# A nanobody against an antibiotic biosynthesis monooxygenase, swap by swap

A methionine on a helix stood out at this site, its greasy side chain within reach of both CDR1 and CDR3 of the starting nanobody. It belonged to an antibiotic biosynthesis monooxygenase from Acidimicrobiia, on a largely helical surface that also offered alanines, a proline, another methionine and some charged residues.

Target sequence: MAESIIVTGVIDIDPDQREAAIAATHTVMEATRAEDGCELYVFSADTADQGRFYVSEQWRDQAAMDAHMASPHLAAFMGAMGEFGVKSASLTKWTGATAEKLM

Starting nanobody (VHH): QVQLVETGGGLVQAGGSLRLSCAASGNLSNVLWFGWFRQAPGKQRELVAAIFNDGSVDYADSVKGRFTISRDNTKGSVYLQMNSLKPEDTAVYYCAAFQRLPGSGYQMYWGRGTQVTVSS

Predicted structure:
């Protein structure tokens, strides 16, 4: 039985590029959420730090995540992100987690 | 661990053609896709075309029907045939590769870029 994959991340960019980054995240989120095996895909802009974004992802299995990583919409987003003056990116993949719904 | 070198840029009249080449070297195992991106002055770098390891291709709407991406599997070369060029195609064109690393990581590689200028 395949285990769900969780990805969490923090991305810091040039604060002057915040609005362009938000617009690019809308496009990639829409396309990614339509992918087979995408269970959660969201970027969140920090309300106090104008250059900070968080990402939360859930994938059904590694095959779904690999298909996502080979997708045209992610390739386009990664190109656009190169222009936002990325200062740092720290993404973590979590595997082997068991889900228990609390509500 | 992957090196990418673009050639084939230059000055061309509107309506003309150019063919860009990207020589890829180093460890090319598990490359998920190769792509061509472009960046005009003052604009975001945008995807122009991508070729995936299953052979499928994708194009930006602005270049569909005019540009063709292809790959020579024996040489590790990626090409962009650009026909019916327009002044708005003027940009630095970059070759890119996206590789799945051993374990769970990924790595993006970029070439140095080649200038394409389309005069009216």

Nothing here was measured: the structures were predicted, and every verdict on binding was inferred from them. Numbering runs sequentially along each chain and follows no antibody scheme. All swaps were in the binder.

## 1. Leucine 32 to alanine

In CDR1, Leu32 rested against target Met69 and Ala70. Trimming it to alanine was expected to reduce affinity. The variant could not be placed reliably on the target, so lost hydrophobic cover over Met69 was only a plausible explanation.

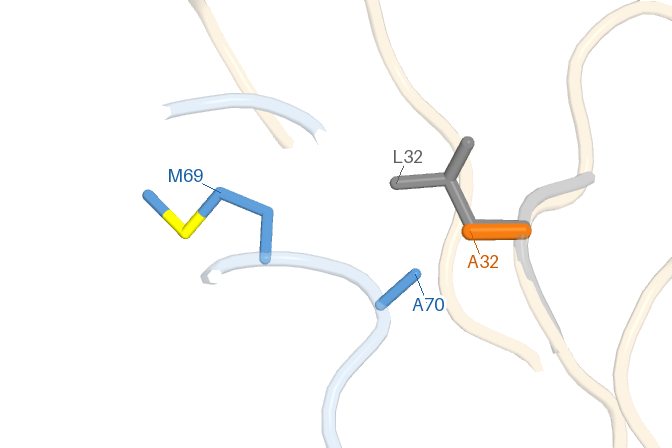
Leucine 32 to alanine, overlaid on the earlier pose beside target Met69 and Ala70, with the old side chain gray, the new one orange and target residues blue. Dashes in these pictures mark polar contacts in a single prediction; the discussion ignores those that don't recur across predictions.

## 2. Serine 104 to phenylalanine

Ser104 of CDR3 lay against target Lys93. With phenylalanine there, the nanobody was predicted to bind more weakly. No dependable pose emerged, but a bulky ring may have been a poor fit where a small polar residue had met the lysine.

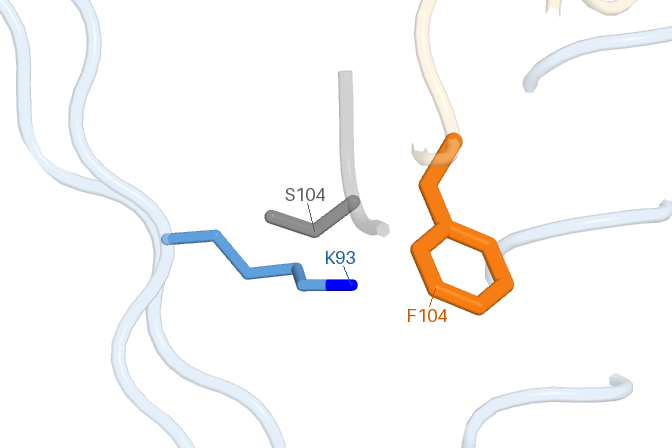
Serine 104 to phenylalanine, with target Lys93.

## 3. Phenylalanine 52 to methionine, serine 104 to glycine

Phe52 in CDR2 covered target Ala70, Ser71 and Pro72, while Ser104 touched target Lys93. The pair of swaps was inferior by the score. The new contacts were uncertain. Both swaps added flexibility, which could have carried a cost, but neither could be blamed alone.

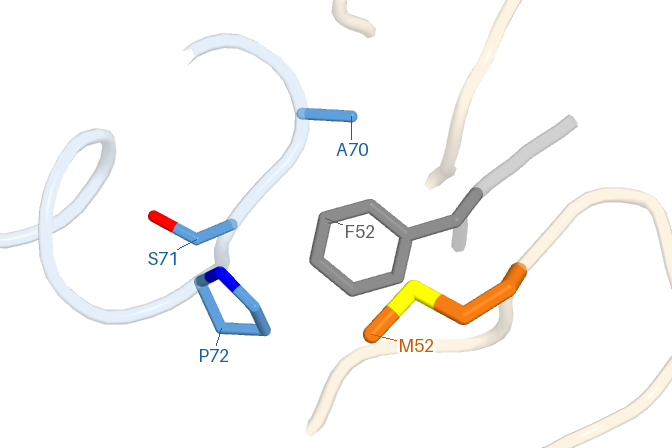
Phenylalanine 52 to methionine, with target Ala70, Ser71 and Pro72.

## 4. Tyrosine 106 to valine

From CDR3, Tyr106 hydrogen-bonded to target Asp66 and leaned on target Met69. Weaker binding was predicted for valine. Although its placement was unresolved, valine has neither the hydroxyl nor the reach of tyrosine, which probably accounted for the loss.

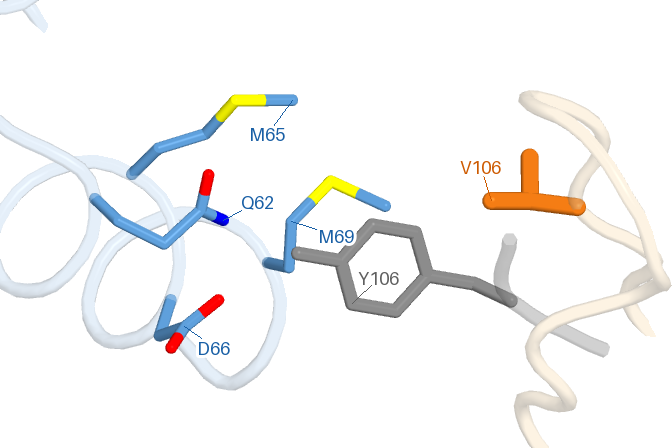
Tyrosine 106 to valine, with target Gln62, Met65, Asp66 and Met69.

## 5. Phenylalanine 98 to isoleucine, arginine 100 to tyrosine

Also in CDR3, Phe98 touched target Met69 and Met78, and Arg100 formed a salt bridge with target Asp66, close to the like charge of target Lys93. Together the swaps were expected to reduce affinity. The modelled complex was too uncertain to read. Tyrosine cannot form that salt bridge, a possible cause, though isoleucine may also have contributed.

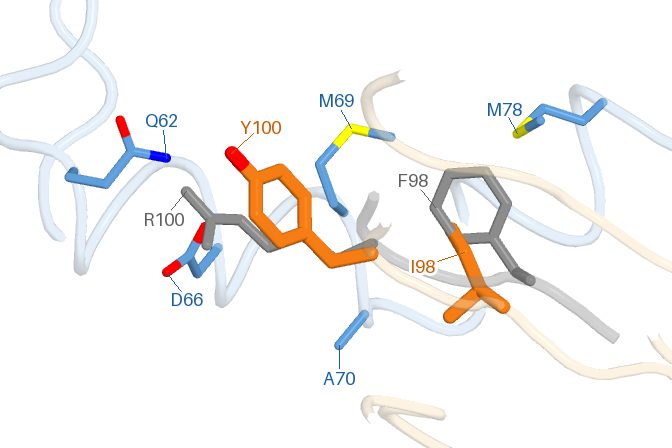
Phenylalanine 98 to isoleucine and arginine 100 to tyrosine, with target residues including Asp66, Met69 and Met78.

## 6. Phenylalanine 52 to methionine, methionine 108 to proline

This step replaced the ring over target Ala70 to Pro72, along with CDR3's Met108, which touched target Met78. By the score the result was inferior, leaving the starting design as the current lead. Without a trustworthy pose, no contact explained the drop.

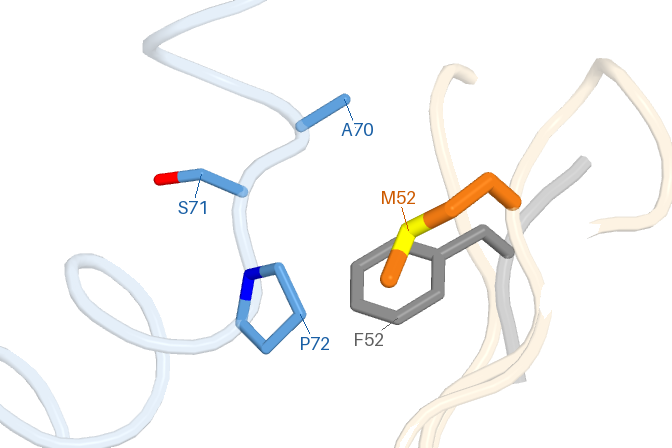
Phenylalanine 52 to methionine, beside target Ala70, Ser71 and Pro72.

## 7. Aspartate 58 to tryptophan, methionine 108 to proline

Asp58 in CDR2 sat against target Pro72, and Met108 against target Met78. This variant was predicted to bind more tightly and became the current lead.

Trp58 and Pro108 kept the same partners. In the framework, Arg45 gained a backbone hydrogen bond to target Glu83, while Gln39 and Arg45 lost packing against that residue and Gln44 parted from target Phe84. Aromatic rings pair well with proline, so tryptophan may have suited Pro72 better than a carboxylate did, but neither swap was tested alone.

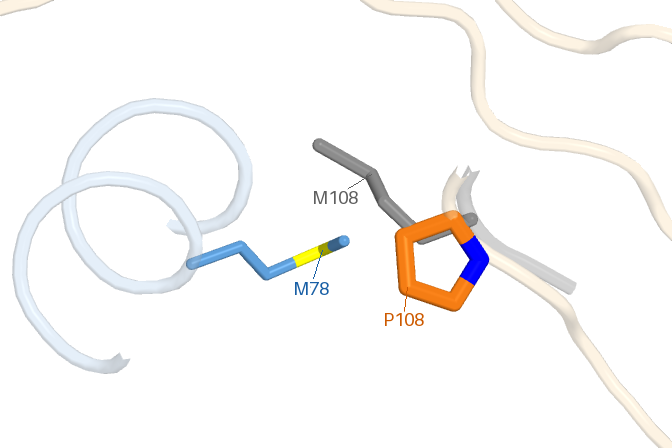
Methionine 108 to proline, with target Met78.

## 8. Phenylalanine 52 to methionine, tryptophan 58 to valine

Both of these CDR2 aromatics touched target Pro72, with Phe52 extending to target Ala70 and Ser71. Replacing them was expected to reduce affinity. The variant found no convincing position, perhaps because neither ring remained to cover the proline.

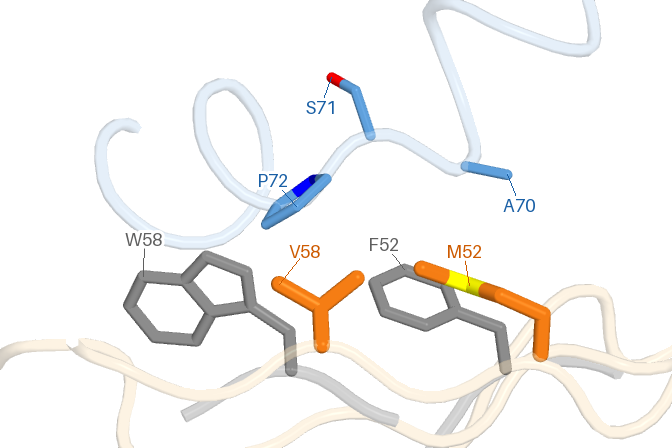
Phenylalanine 52 to methionine and tryptophan 58 to valine, with target Ala70, Ser71 and Pro72.

## 9. Phenylalanine 98 to leucine

Phe98 lay against target Met69 and Met78. Leucine was expected to enhance affinity, and it was carried into the current lead. It reached both methionines too, while the backbone hydrogen bond from Arg45 to target Glu83 disappeared. The contacts did not explain the gain; possibly a smaller, pliable side chain fitted the methionines more comfortably.

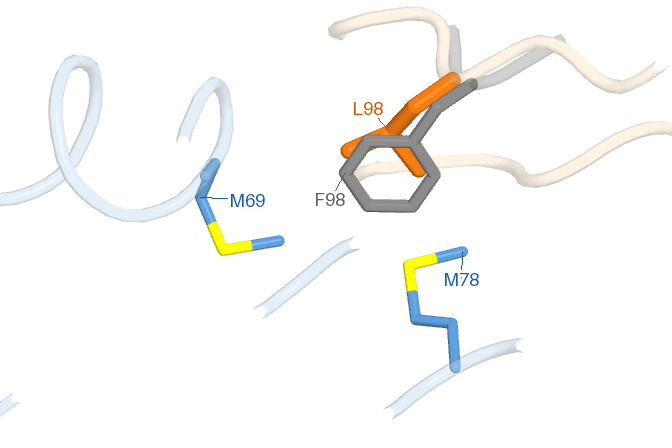
Phenylalanine 98 to leucine, with target Met69 and Met78.

## 10. Phenylalanine 52 to methionine, tryptophan 58 to valine, glycine 103 to aspartate

The rings at target Pro72 were swapped again, now alongside CDR3's Gly103, which had no lasting target contact. The variant was predicted to bind far more weakly.

Met52 touched target Ala70 and Pro72 but not Ser71, Val58 still met Pro72, and Asp103 found no regular partner. Leu98 also lost target Met78. Thinner hydrophobic packing seemed a likely cause, though replacing glycine could have altered CDR3 as well.

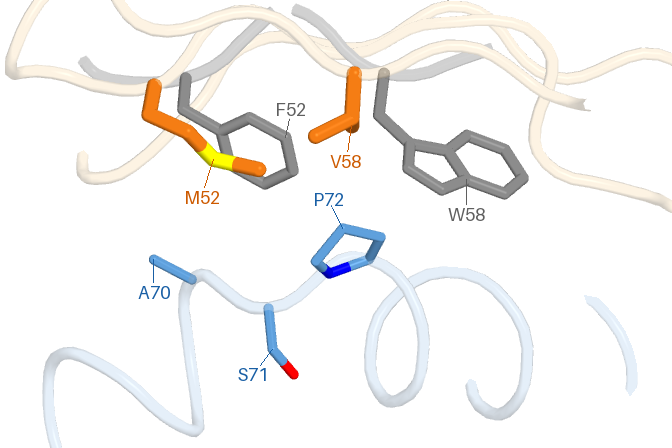
Phenylalanine 52 to methionine and tryptophan 58 to valine, beside target Ala70, Ser71 and Pro72.

## 11. Phenylalanine 52 to tyrosine, tryptophan 58 to valine, tyrosine 106 to valine

In the current lead, Phe52 spanned target Ala70 to Pro72, and Trp58 met that proline. Tyr106 hydrogen-bonded to target Gln62 and Asp66 and lay against target Met65 and Met69. The combination was far inferior by the score.

The pose moved: Tyr52 kept only Pro72, Val106 only Met69, and Val58 had no consistent contact. The binder's Trp33 transferred its hydrogen bond from the backbone of target Met69 to that of Ala70, and Leu32 left Met69. Shrinking large side chains in separate loops probably let the nanobody slip.

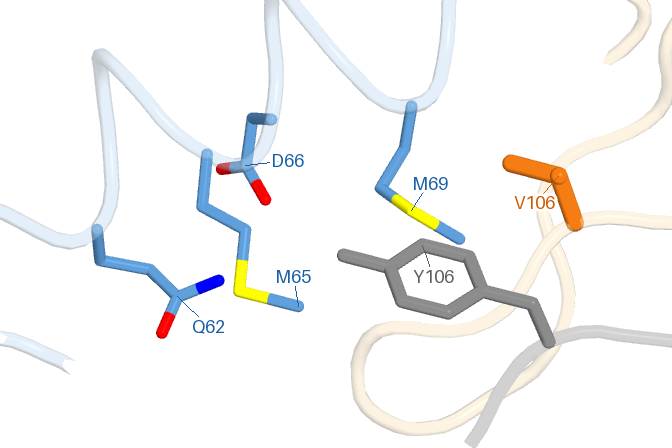
Tyrosine 106 to valine, beside target Gln62, Met65, Asp66 and Met69.

## 12. Leucine 32 to asparagine, phenylalanine 52 to tryptophan, arginine 100 to lysine

Leu32 touched target Met69, Phe52 covered target Ala70 to Pro72, and Arg100 lay along target Gln62 while bridging to Asp66. A large reduction in affinity was expected from these swaps. No reliable complex was obtained. A polar amide beside methionine or crowding by tryptophan could have been responsible, but the step did not separate the swaps.

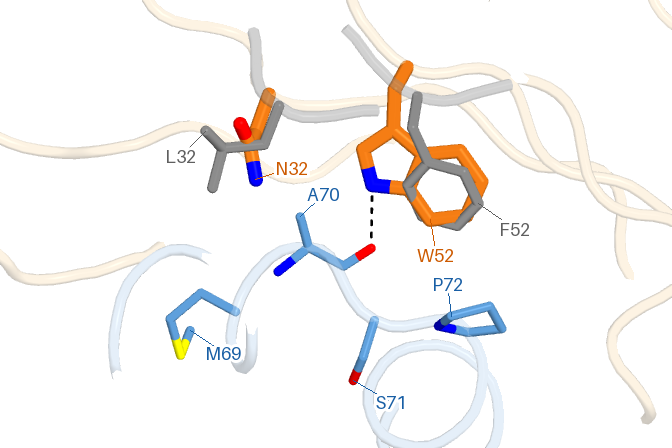
Phenylalanine 52 to tryptophan and leucine 32 to asparagine, with target Met69, Ala70, Ser71 and Pro72.

## 13. Leucine 32 to alanine

The first swap was repeated on the current lead, where Leu32 touched only target Met69. Again the prediction was for weaker binding. Ala32 made no persistent contact, and the binder's Trp33 lost its packing against target Met78. In this setting alanine was apparently too short to stand in for leucine.

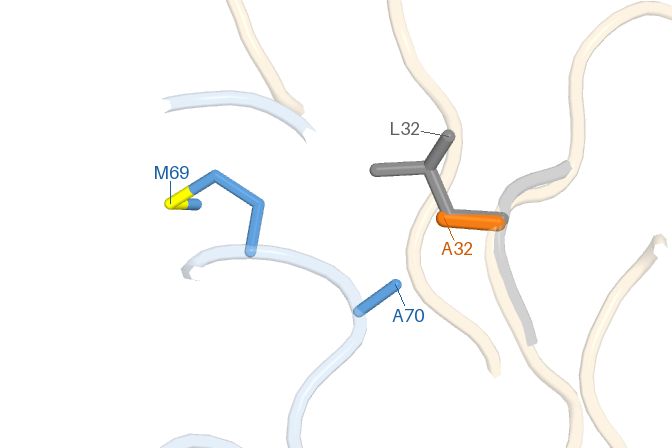
Leucine 32 to alanine, with target Met69 and Ala70.

## 14. Phenylalanine 52 to methionine, arginine 100 to asparagine

Phe52 lay over target Ala70 to Pro72, and Arg100 held the salt bridge to target Asp66. The variant came out inferior by the score. Met52 lost target Ser71, Asn100 only grazed Asp66, and Ser104 lost its hydrogen bond and packing with target Lys93. The missing charge pair was a likely contributor, although it was not isolated.

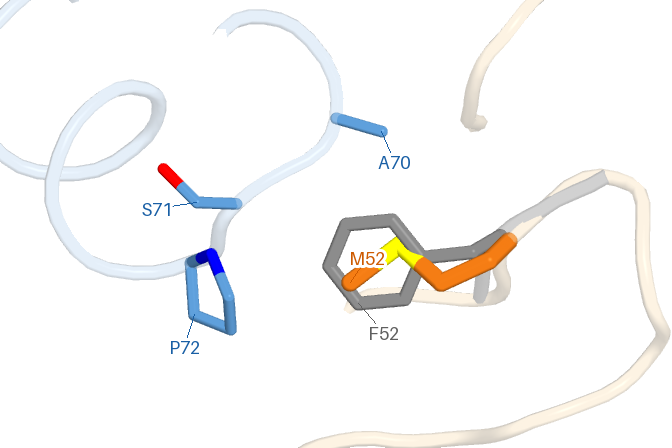
Phenylalanine 52 to methionine, near target Ala70, Ser71 and Pro72.

## 15. Arginine 100 to lysine

Arg100 touched target Gln62 and paired with Asp66, near the positive charge of target Lys93. Lysine left predicted affinity essentially unchanged, and the current lead kept arginine. Lys100 preserved the salt bridge, gave up Gln62 and no longer sat close to Lys93. This suggested that the charge mattered more than which side chain carried it.

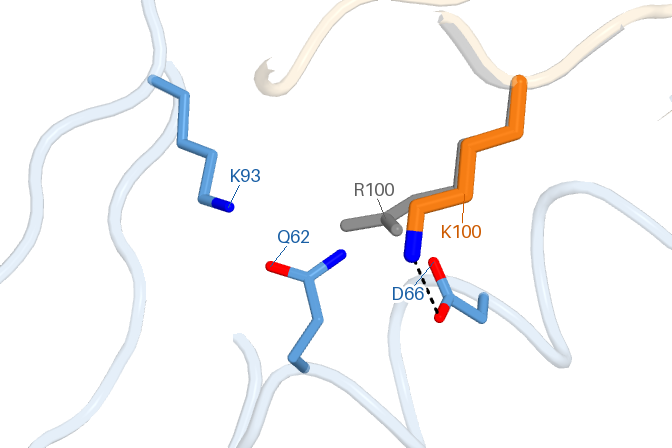
Arginine 100 to lysine, with target Gln62, Asp66 and Lys93.

## 16. Leucine 32 to alanine, phenylalanine 34 to valine, phenylalanine 52 to methionine

Leu32 met target Met69 and Phe52 covered target Ala70 to Pro72, whereas Phe34 in CDR1 had no stable target contact. The trio was superior by the score and became the current lead.

Ala32 now touched target Ala70, Met52 touched only target Pro72, and Val34 still had no regular partner. Arg45 gained a hydrogen bond to the backbone of target Gly79. Meanwhile Trp33 lost its hydrogen bond to target Met69 and its packing against Ala70, and Leu98 left Met69.

These contacts did not readily explain the gain. Ala32 had lost alone and Met52 in every earlier combination, so Val34 may have changed how the loops settled, but it was never tested by itself.

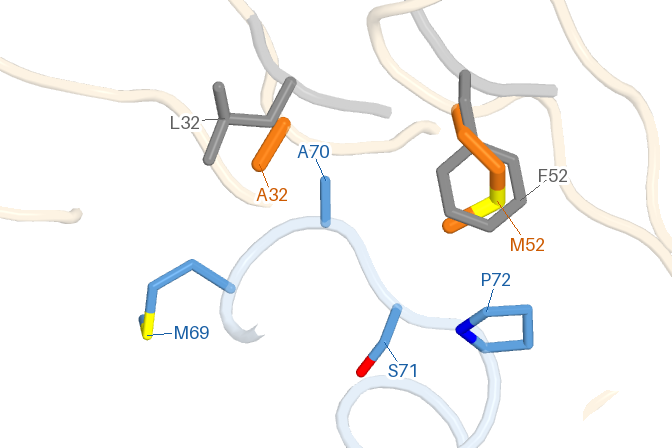
Phenylalanine 52 to methionine and leucine 32 to alanine, with target Met69, Ala70, Ser71 and Pro72.

## The final design and what the target wanted

The design from step 16 was the best overall, carrying Ala32, Val34, Met52, Trp58, Leu98 and Pro108. It was predicted to bind far more tightly than the start, with moderate confidence in the modelled interface.

Final sequence: QVQLVETGGGLVQAGGSLRLSCAASGNLSNVAWVGWFRQAPGKQRELVAAIMNDGSVWYADSVKGRFTISRDNTKGSVYLQMNSLKPEDTAVYYCAALQRLPGSGYQPYWGRGTQVTVSS

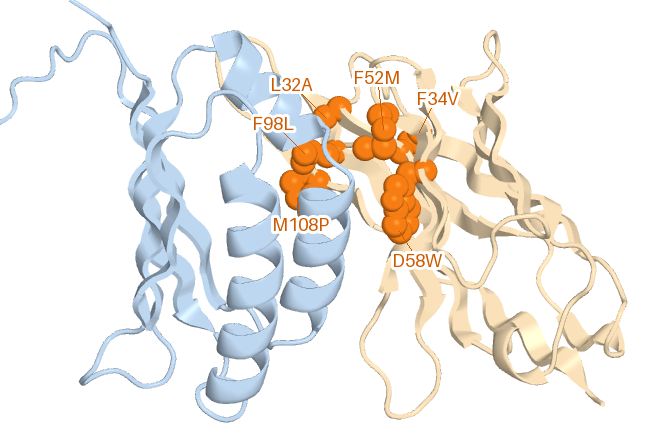
The final complex, with the target pale blue, the binder pale orange and side chains that differ from the start as orange spheres.

The predictions favored hydrophobic packing supported by polar anchors. The clearest single gain was leucine over phenylalanine at binder position 98, against target Met78. Trp58 on target Pro72 and Pro108 on target Met78 were favored as a pair. Target Asp66 was best served by a positive residue at 100, either arginine or lysine, and by Tyr106, which also covered target Met69. Small, polar Ser104 suited target Lys93.

The unchanged framework also carried part of the interface, with Phe37, Leu47 and Trp110 over target Ala75, Ala76 and Gly79, and Gln39 and Arg45 engaging target Glu83.

The predictions disfavored valine at 106, phenylalanine at 104, and combinations that removed the charge at 100 or cut Trp58 to valine. Alanine at 32 and methionine at 52 depended on context: they were favored only together with Val34, and should not be assumed to help separately.